Target, a bacterial BFN domain-containing protein: MNTLGIRAKPCSVIIAVYDTDRAAIINVEDIKIPKALPTPEALKYVRNSILDILREFEIEKAGLRVVESNSQTLKIRRIEIEGVIQEAFASSMLLAYFCGQISTIAVKLKMKRADFKLYVEGDKIYDSVENWNDHSKEDKEAILTALGAVHA

Starting minibinder, 66 residues: QRRDRFRLRFLERRLRRVEIRLERIREFASERGLNESDRRRARREMRDDRYFARRLRRLLERAKKQ

In silico complex, binder last:
């Protein structure tokens, strides 16, 4: 079974694919959204990219790391991208999916919310993932979301 | 051996992503009514992506020879 974790950014979407049979992250990508595309075409590009990934990796369960409700910096484009990703999930053949903030992902991974932050900051090493600190903070969030999606 | 195959697949995926990206920009740039400023911006972005794709192809060819 393959799971997918997604962390949206204002100009790109980070995806991580977890293979439960191998117990390994098999893909981490930062899908850059073409700057030349206006909003409708950019959202279409994101939607189609997510659907292609779901098919390519035969994803059965997926998770989306959404912006925190108490965020001090509102990024409207990130919210628009999160919206189109949720529509892509609903239009897909996924068996299950979730959209969650840190607390939701941490519960799925049986870790404290504080430990999620330590992993993302690189102060704590997630031992089951190779080269943990070679990943960006956003990569790490997508990876943990993919691992959490096992329990979606 | 498993690392080499994983690296090959990674490079192949990156190249495929860039090729899809180029096609979507090309399709958009072909639309009627696109002003010259927007068309010029699309051409610059395509140029940068083509350069990146050439680098990925070289890396992929080297990895295949190993």
């Amino acid at each position: 079974m393959n799971t997918l974790g997604i962390r949206a950014k204002p100009c790109s979407v980070i995806i991580a694919v977890y293979d439960t049979d191998r117990a390994a992250i098999i893909n981490v990508e930062d899908i850059k959204i073409p700057k030349a595309l206006p909003t409708p075409e950019a959202l279409k590009y994101v939607r189609n990219s997510i659907l292609d990934i779901l098919r390519e990796f035969e994803i059965e369960k997926a998770g989306l790391r959404v912006v925190e409700s108490n965020s001090q910096t509102l990024k409207i484009r990130r919210i628009e991208i999160e919206g189109v990703i949720q529509e892509a999930f609903a239009s897909s053949m996924l068996l299950a999916y979730f959209c969650g903030q840190i607390s939701t992902i941490a519960v799925k991974l049986k870790m404290k919310r504080a430990d999620f932050k330590l992993y993302v900051e690189g102060d704590k090493i997630y031992d089951s993932v190779e080269n943990w600190n070679d990943h960006s903070k956003e990569d790490k969030e997508a990876i943990l979301t993919a691992l959490g999606a096992v329990h979606a | 051996q498993r690392r080499d195959r994983f690296r090959l697949r990674f490079l192949e995926r990156r190249l495929r992503r860039v090729e899809i990206r180029l096609e979507r920009i090309r399709e958009f740039a072909s639309e009627r009514g696109l002003n010259e400023s927007d068309r010029r911006r699309a051409r610059r972005e395509m140029r940068d992506d083509r350069y990146f794709a050439r680098r990925l192809r070289r890396l992929l060819e080297r990895a295949k020879k190993q």

The target site spans a strand (Asn27, Glu29, Lys32), a loop (Ile33 to Pro38) and a helical surface (Glu41 to Phe57). All structures and outcomes here come from computation, not from binding measurements. Each design is built on and compared with the reference, the best design so far.

## Design 1

In binder helix 1, Arg24 lies against target Tyr45, and Phe28 against target Leu37, Pro38 and Glu41. Binder loop residue Glu31 sits near target Glu41. What does p.Arg24Ala/p.Phe28Trp/p.Glu31Ser do?

Result: The modelled interface improves, and this becomes the reference. Ala24 and Trp28 keep the packing, and Trp28 adds a hydrogen bond to the target's Ala36 backbone. Ser31 makes no lasting contact, while binder Glu27 gains a salt bridge to target Lys44. The new bonds and reduced repulsion may all contribute.

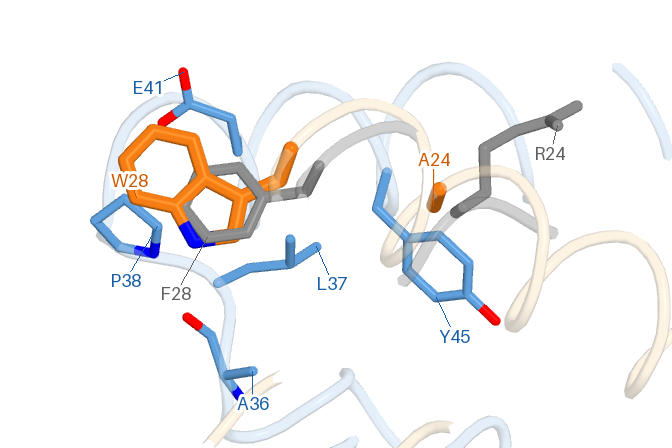
p.Phe28Trp/p.Arg24Ala beside target Ala36, Leu37 and Tyr45, with old side chains gray, new ones orange and target residues blue. The close-ups each come from a single predicted structure, whose polar contacts are dashed; the discussion ignores those that don't recur across predictions.

## Design 2

Binder Arg13 and Arg16, in helix 1, pair with target Glu56, and Arg13 also touches Phe57. In helix 2, binder Glu45 rests against target Pro34 and Lys35 and hydrogen-bonds to the Lys35 and Ala36 backbone. How does p.Arg13His/p.Arg16Ala/p.Glu45His fare?

Result: It ranks far lower, with no reliable placement on the target. Losing charged partners on both helices is a plausible cause.

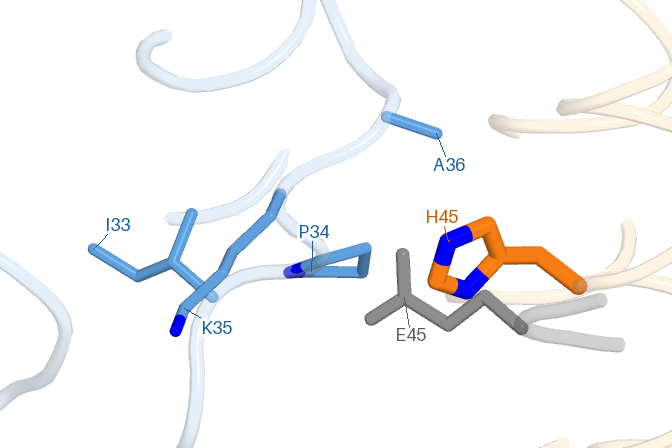
p.Glu45His beside target Ile33 to Ala36.

## Design 3

Binder Arg21, in helix 1, hydrogen-bonds to the target's Lys32 backbone and lies against Pro34 and Tyr45. What follows from p.Arg21Asn?

Result: The modelled interface deteriorates sharply. Asn21 keeps the packing and bonds to target Tyr45, but probably cannot reach the backbone. Binder Arg17 also trades its salt bridges for hydrogen bonds to target Tyr45 and Ser49.

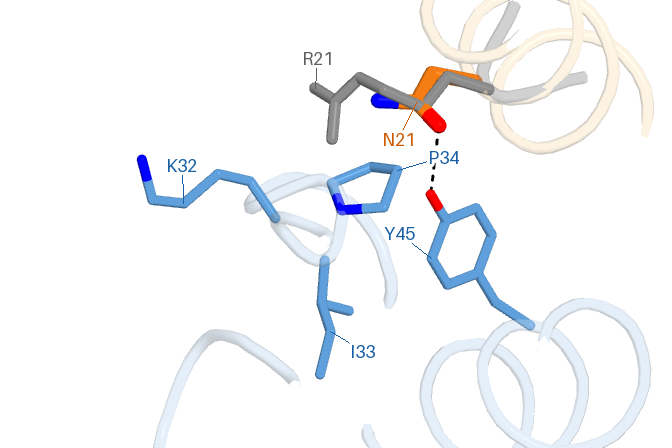
p.Arg21Asn beside target Lys32, Pro34 and Tyr45.

## Design 4

Binder Glu45 bonds to the target backbone at Lys35 and Ala36. What does p.Glu45Met do?

Result: The edit is predicted to be strongly deleterious, leaving the binder's position uncertain. Methionine presumably cannot replace a carboxylate as an acceptor for backbone NH groups.

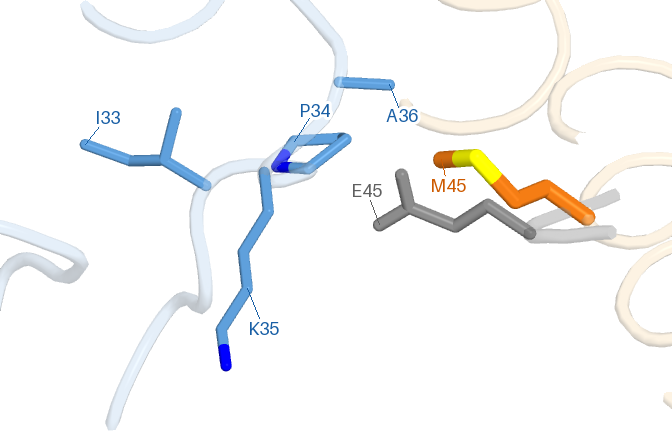
p.Glu45Met beside target Ile33 to Ala36.

## Design 5

Binder Arg21 and Glu45 bond to the target backbone, while Arg41, in helix 2, grazes target Ala36. Where does p.Arg21Glu/p.Arg41Glu/p.Glu45Asp rank?

Result: Far lower, without a dependable binding mode. Glutamate cannot donate arginine's hydrogen bond and aspartate shortens the reach at 45, so several edits may share the blame.

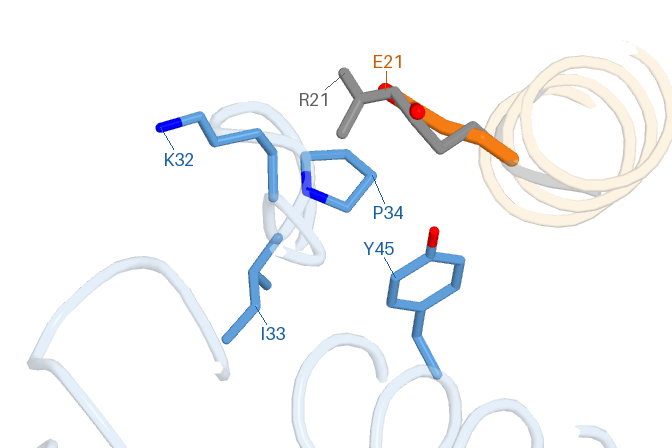
p.Arg21Glu beside target Lys32, Pro34 and Tyr45.

## Design 6

Binder Arg16 forms a salt bridge with target Glu56. How does p.Arg16His compare?

Result: It is predicted to be neutral, and the reference stays. His16 hydrogen-bonds to target Asp52, suggesting that the bridge is replaceable.

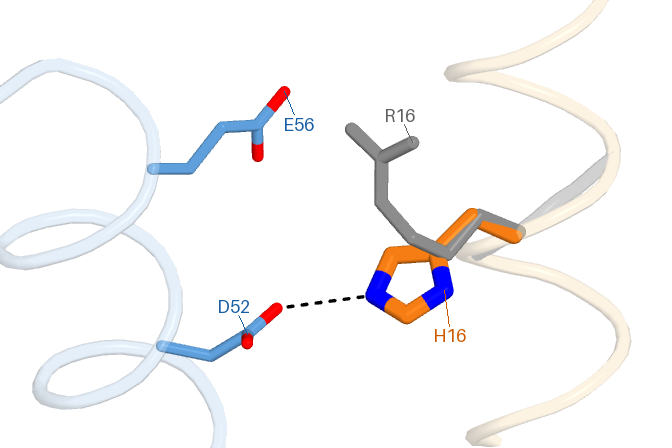
p.Arg16His beside target Asp52 and Glu56.

## Design 7

Binder Arg17, in helix 1, pairs with target Glu29 and Glu56. What happens with p.Arg17Ile?

Result: The design ranks lower. Ile17 only brushes target Glu29 and Tyr45. Binder Arg13 picks up bridges to target Glu29 and Asp52, apparently too little to offset a lost positive charge in this acidic patch.

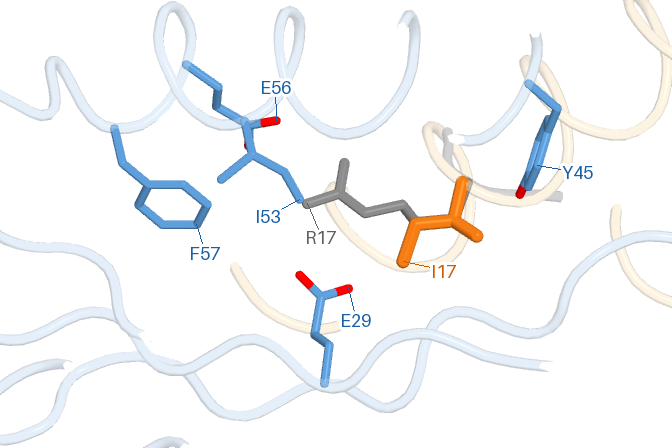
p.Arg17Ile beside target Glu29, Tyr45 and Glu56.

## Design 8

Along binder helix 1, Arg13 meets target Glu56 and Phe57, Ile25 meets target Pro34, and Glu27 pairs with target Lys44. How does p.Arg13Asn/p.Ile25Lys/p.Glu27Gly fare?

Result: The modelled interface deteriorates greatly, and no trustworthy pose emerges. Removing salt bridges while putting charge against a nonpolar proline may explain it.

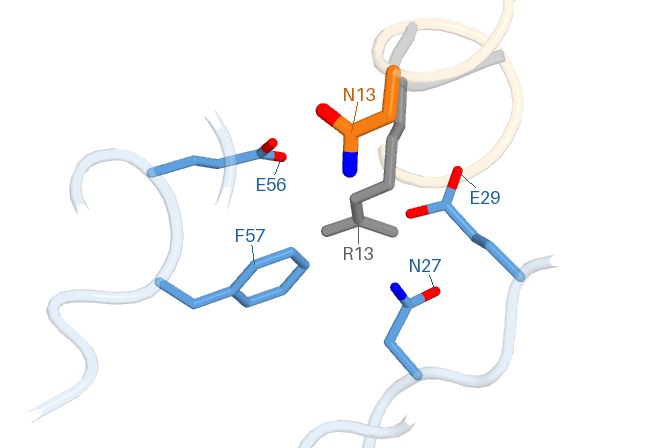
p.Arg13Asn, overlaid on the reference pose, beside target Glu29, Glu56 and Phe57.

## Design 9

Binder Arg13 and Arg16 share target Glu56, and binder Arg41 skims target Ala36. What does p.Arg13Pro/p.Arg16Lys/p.Arg41Ala do?

Result: It ranks lower. Lys16 keeps its bridge, but Pro13 makes only faint contacts and Ala41 none that persist. Binder Glu27 also loses target Lys44. The missing bridges and proline's tendency to disrupt helices are likely costs.

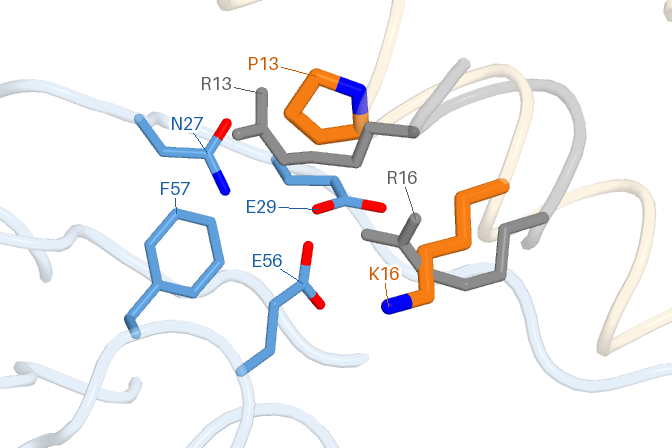
p.Arg13Pro/p.Arg16Lys beside target Glu29, Glu56 and Phe57.

## Design 10

Binder Ile20, in helix 1, lightly contacts target Tyr45 and Asp52. What follows from p.Ile20Met?

Result: The edit is predicted to be beneficial and is carried forward. Met20 settles against target Asn48, Ser49 and Asp52, although binder Arg16 loses its bridge to target Glu56. The longer, unbranched chain probably reaches the target helix more easily.

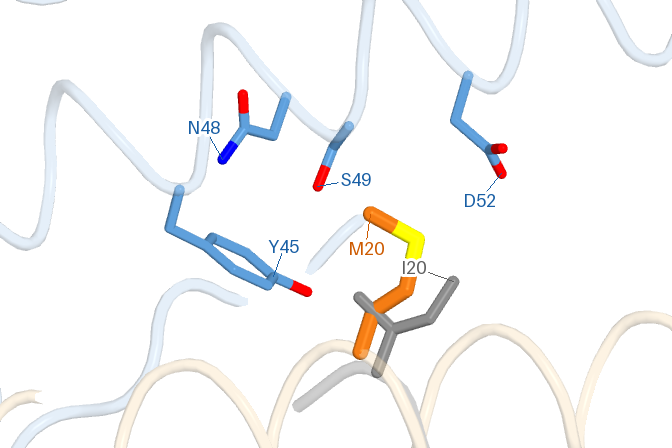
p.Ile20Met beside target Asn48, Ser49 and Asp52.

## Design 11

Binder Met20 touches target Asn48, Ser49 and Asp52, while binder Ile25 and Glu27 meet target Pro34 and Lys44, respectively. Where does p.Met20Leu/p.Ile25Arg/p.Glu27Gln rank?

Result: Much lower, with its placement unresolved. Branching at 20, charge at 25 and a neutralized salt-bridge partner at 27 could each matter.

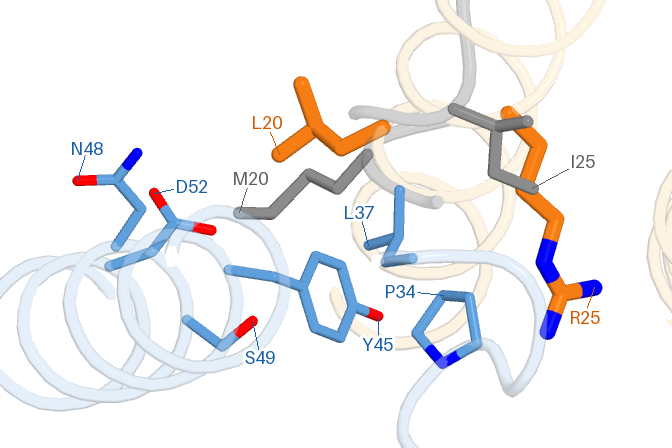
p.Met20Leu/p.Ile25Arg beside target Pro34, Asn48 and Asp52.

## Design 12

Binder Arg13 contacts target Glu56 and Phe57, Ile25 contacts target Pro34, and Trp28 covers target Leu37, Pro38 and Glu41. What happens with p.Arg13Pro/p.Ile25Leu/p.Trp28Asn?

Result: The modelled interface deteriorates severely. Pro13 retains only Phe57, and Leu25 keeps Pro34. Asn28 bonds to the target's Ala36 backbone but packs against Leu37 alone. Lost aromatic surface may compound the cost of proline.

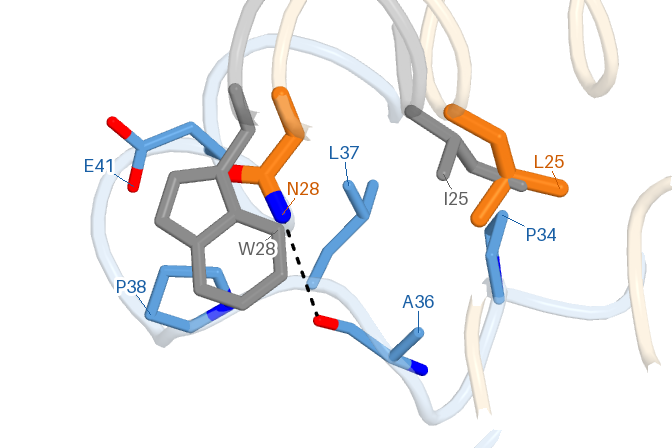
p.Trp28Asn/p.Ile25Leu beside target Pro34, Leu37 and Pro38.

## Design 13

Binder Arg17 bridges target Glu29 and Glu56, while binder Arg21 and Glu45 bond to the target backbone. How does p.Arg17Glu/p.Arg21Gln/p.Glu45Tyr compare?

Result: It ranks far lower and cannot be placed reliably. An acid facing acids, together with altered backbone partners, probably undermines the fit.

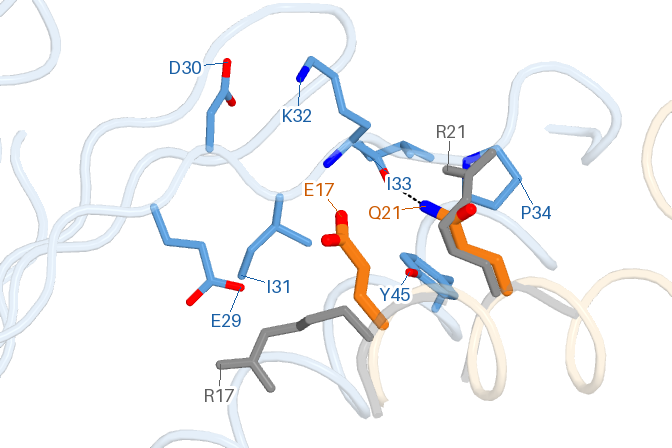
p.Arg17Glu/p.Arg21Gln beside target Glu29, Lys32 and Tyr45.

## Design 14

Binder Arg13 meets target Glu56 and Phe57, Arg41 grazes target Ala36, and Glu45 bonds to the target loop. What does p.Arg13Leu/p.Arg41Lys/p.Glu45Met do?

Result: The combination is predicted to be highly deleterious. Leu13 keeps Phe57 without the salt bridge, and Lys41 still grazes Ala36. Met45 lies against target Pro34 and Ala36 without hydrogen bonds, suggesting that packing cannot replace these polar contacts.

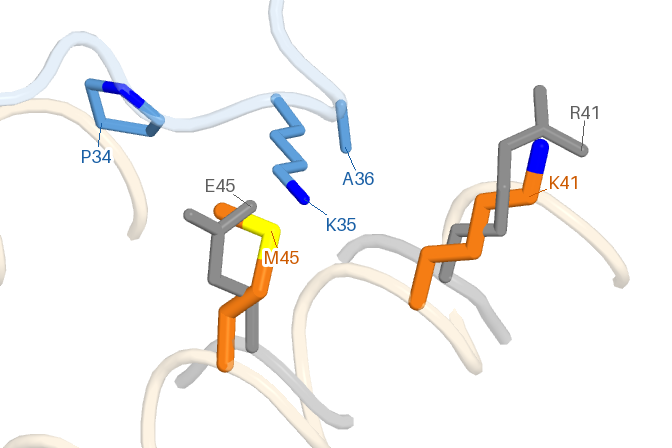
p.Glu45Met/p.Arg41Lys beside target Pro34, Lys35 and Ala36.

## Design 15

Binder Ala24 touches target Tyr45, Glu27 pairs with target Lys44, and Glu45 bonds to the target loop. How does p.Ala24Ile/p.Glu27Arg/p.Glu45Gly fare?

Result: It ranks lower. Ile24 adds packing with target Glu41 and Lys44, but Arg27 brings positive charge near that lysine, and Gly45 scarcely reaches target Ala36. Repulsion and lost bonds likely outweigh the gain.

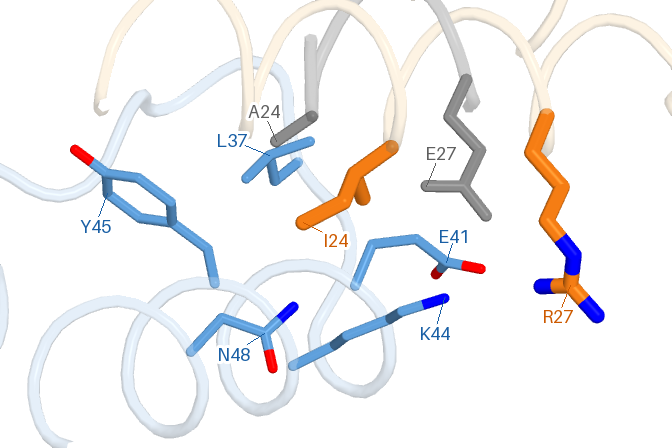
p.Ala24Ile/p.Glu27Arg beside target Glu41, Lys44 and Tyr45.

## Design 16

The binder's terminal Gln1 has no stable target contact, Ile25 rests on target Pro34, and Arg41 skims target Ala36. What follows from p.Gln1Gly/p.Ile25Leu/p.Arg41Ala?

Result: The modelled interface improves, giving a new reference. Leu25 reaches target Leu37 as well as Pro34, while contacts at 1 and 41 are unchanged. Better nonpolar packing is plausible, though the leucine edit is not tested alone.

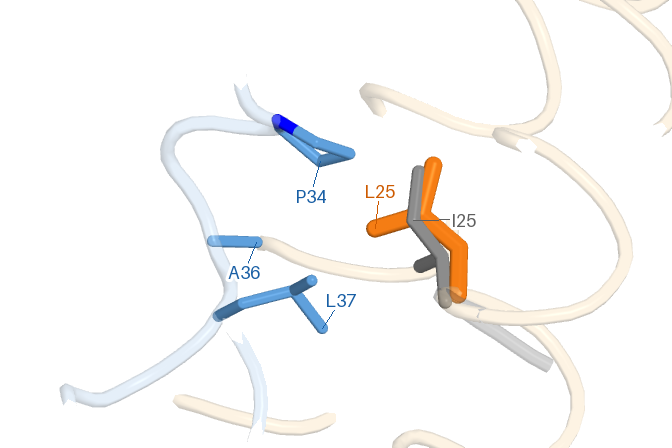
p.Ile25Leu beside target Pro34, Ala36 and Leu37.

## Design 17

Binder Arg9 and Ser30, in helix 1, and Asp38, in helix 2, make no lasting target contacts. Where does p.Arg9Ala/p.Ser30Glu/p.Asp38Gln rank?

Result: Lower. The replacements make none either, although binder Arg13 and Arg17 lose packing against target Glu29 and Ile53, respectively, and Arg17 gains a bridge to target Asp52. The contacts offer no clear explanation.

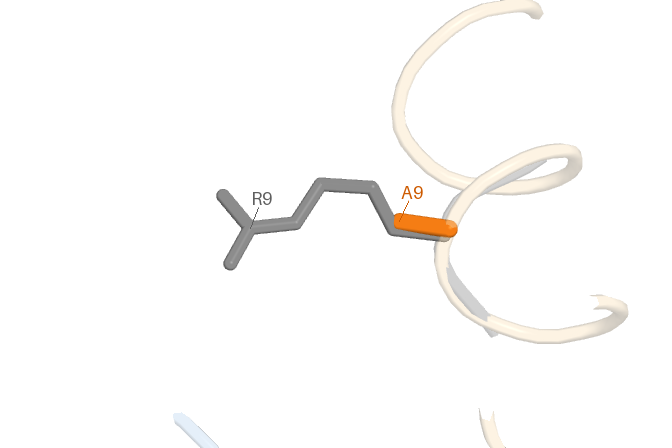
p.Arg9Ala, with no target residue close enough to draw.

## Design 18

Binder Met20 lies along the target helix, Arg21 bonds to target Lys32, and Ala42, in helix 2, brushes target Ala36. What happens with p.Met20Phe/p.Arg21Glu/p.Ala42Val?

Result: The design ranks far lower, with no credible pose. This fits the earlier losses on replacing Arg21, though added bulk at 20 and 42 may contribute.

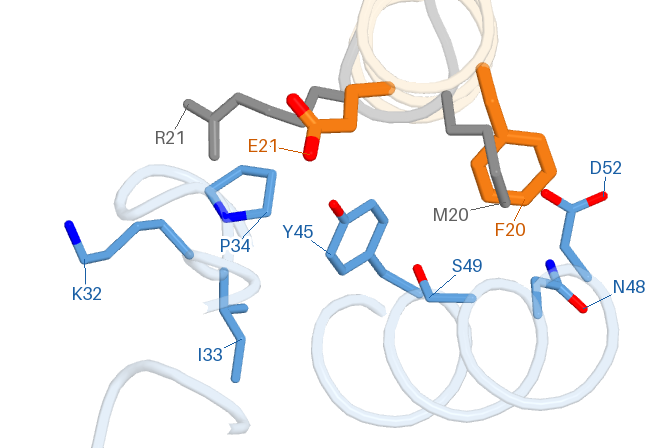
p.Arg21Glu/p.Met20Phe, overlaid on the reference pose, beside target Lys32, Tyr45 and Ser49.

## Design 19

Binder Arg13 pairs with target Glu56, Arg16 now with target Asp52, and Arg17 with target Glu29 and Glu56. What does p.Arg13Lys/p.Arg16Asn/p.Arg17Asn do?

Result: The modelled interface deteriorates sharply. Lys13 bridges Glu29 and Glu56, but Asn16 hardly meets Asp52, and Asn17 only hydrogen-bonds to Glu29. Short, neutral side chains seem a poor match for this acidic patch.

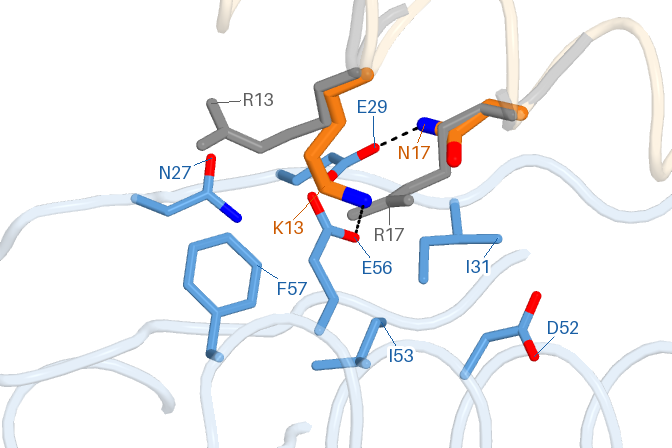
p.Arg13Lys/p.Arg17Asn beside target Glu29, Asp52 and Glu56.

## What the predictions favor

Design 16 is the best overall and ranks far higher than the start, combining the edits of designs 1, 10 and 16.

Final sequence: GRRDRFRLRFLERRLRRVEMRLEALREWASSRGLNESDRRAARREMRDDRYFARRLRRLLERAKKQ

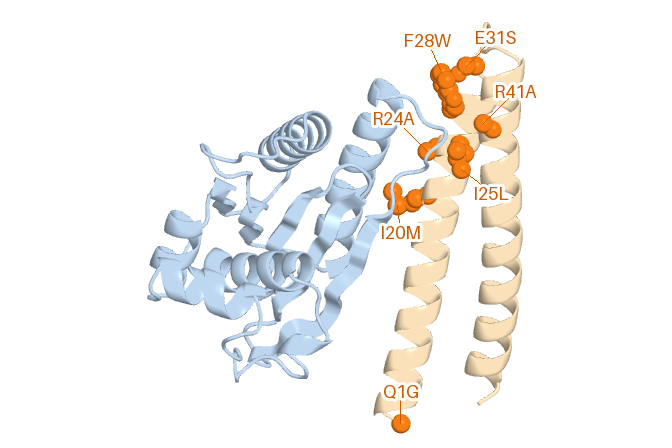
The final complex, with the target pale blue, the binder pale orange and side chains that differ from the start as orange spheres.

The predictions most clearly favor binder Arg21 and Glu45, a long donor and an acidic acceptor for the target backbone at Lys32, Lys35 and Ala36. They also favor Arg17 against target Glu29 and Glu56, probably supported by binder Arg13, whereas position 16 tolerates histidine.

For packing, flexible Met20 suits the target helix. Evidence from combined edits supports binder Leu25 and aromatic Trp28 against the target loop, Ala24 against target Tyr45, and Glu27 opposite target Lys44.

The predictions disfavor shortening or reversing the charge of Arg21, removing the carboxylate at 45 and losing the positive charge at 17. Proline at 13 and positive charges at 25 or 27 also look worth avoiding, though each appears only alongside other edits.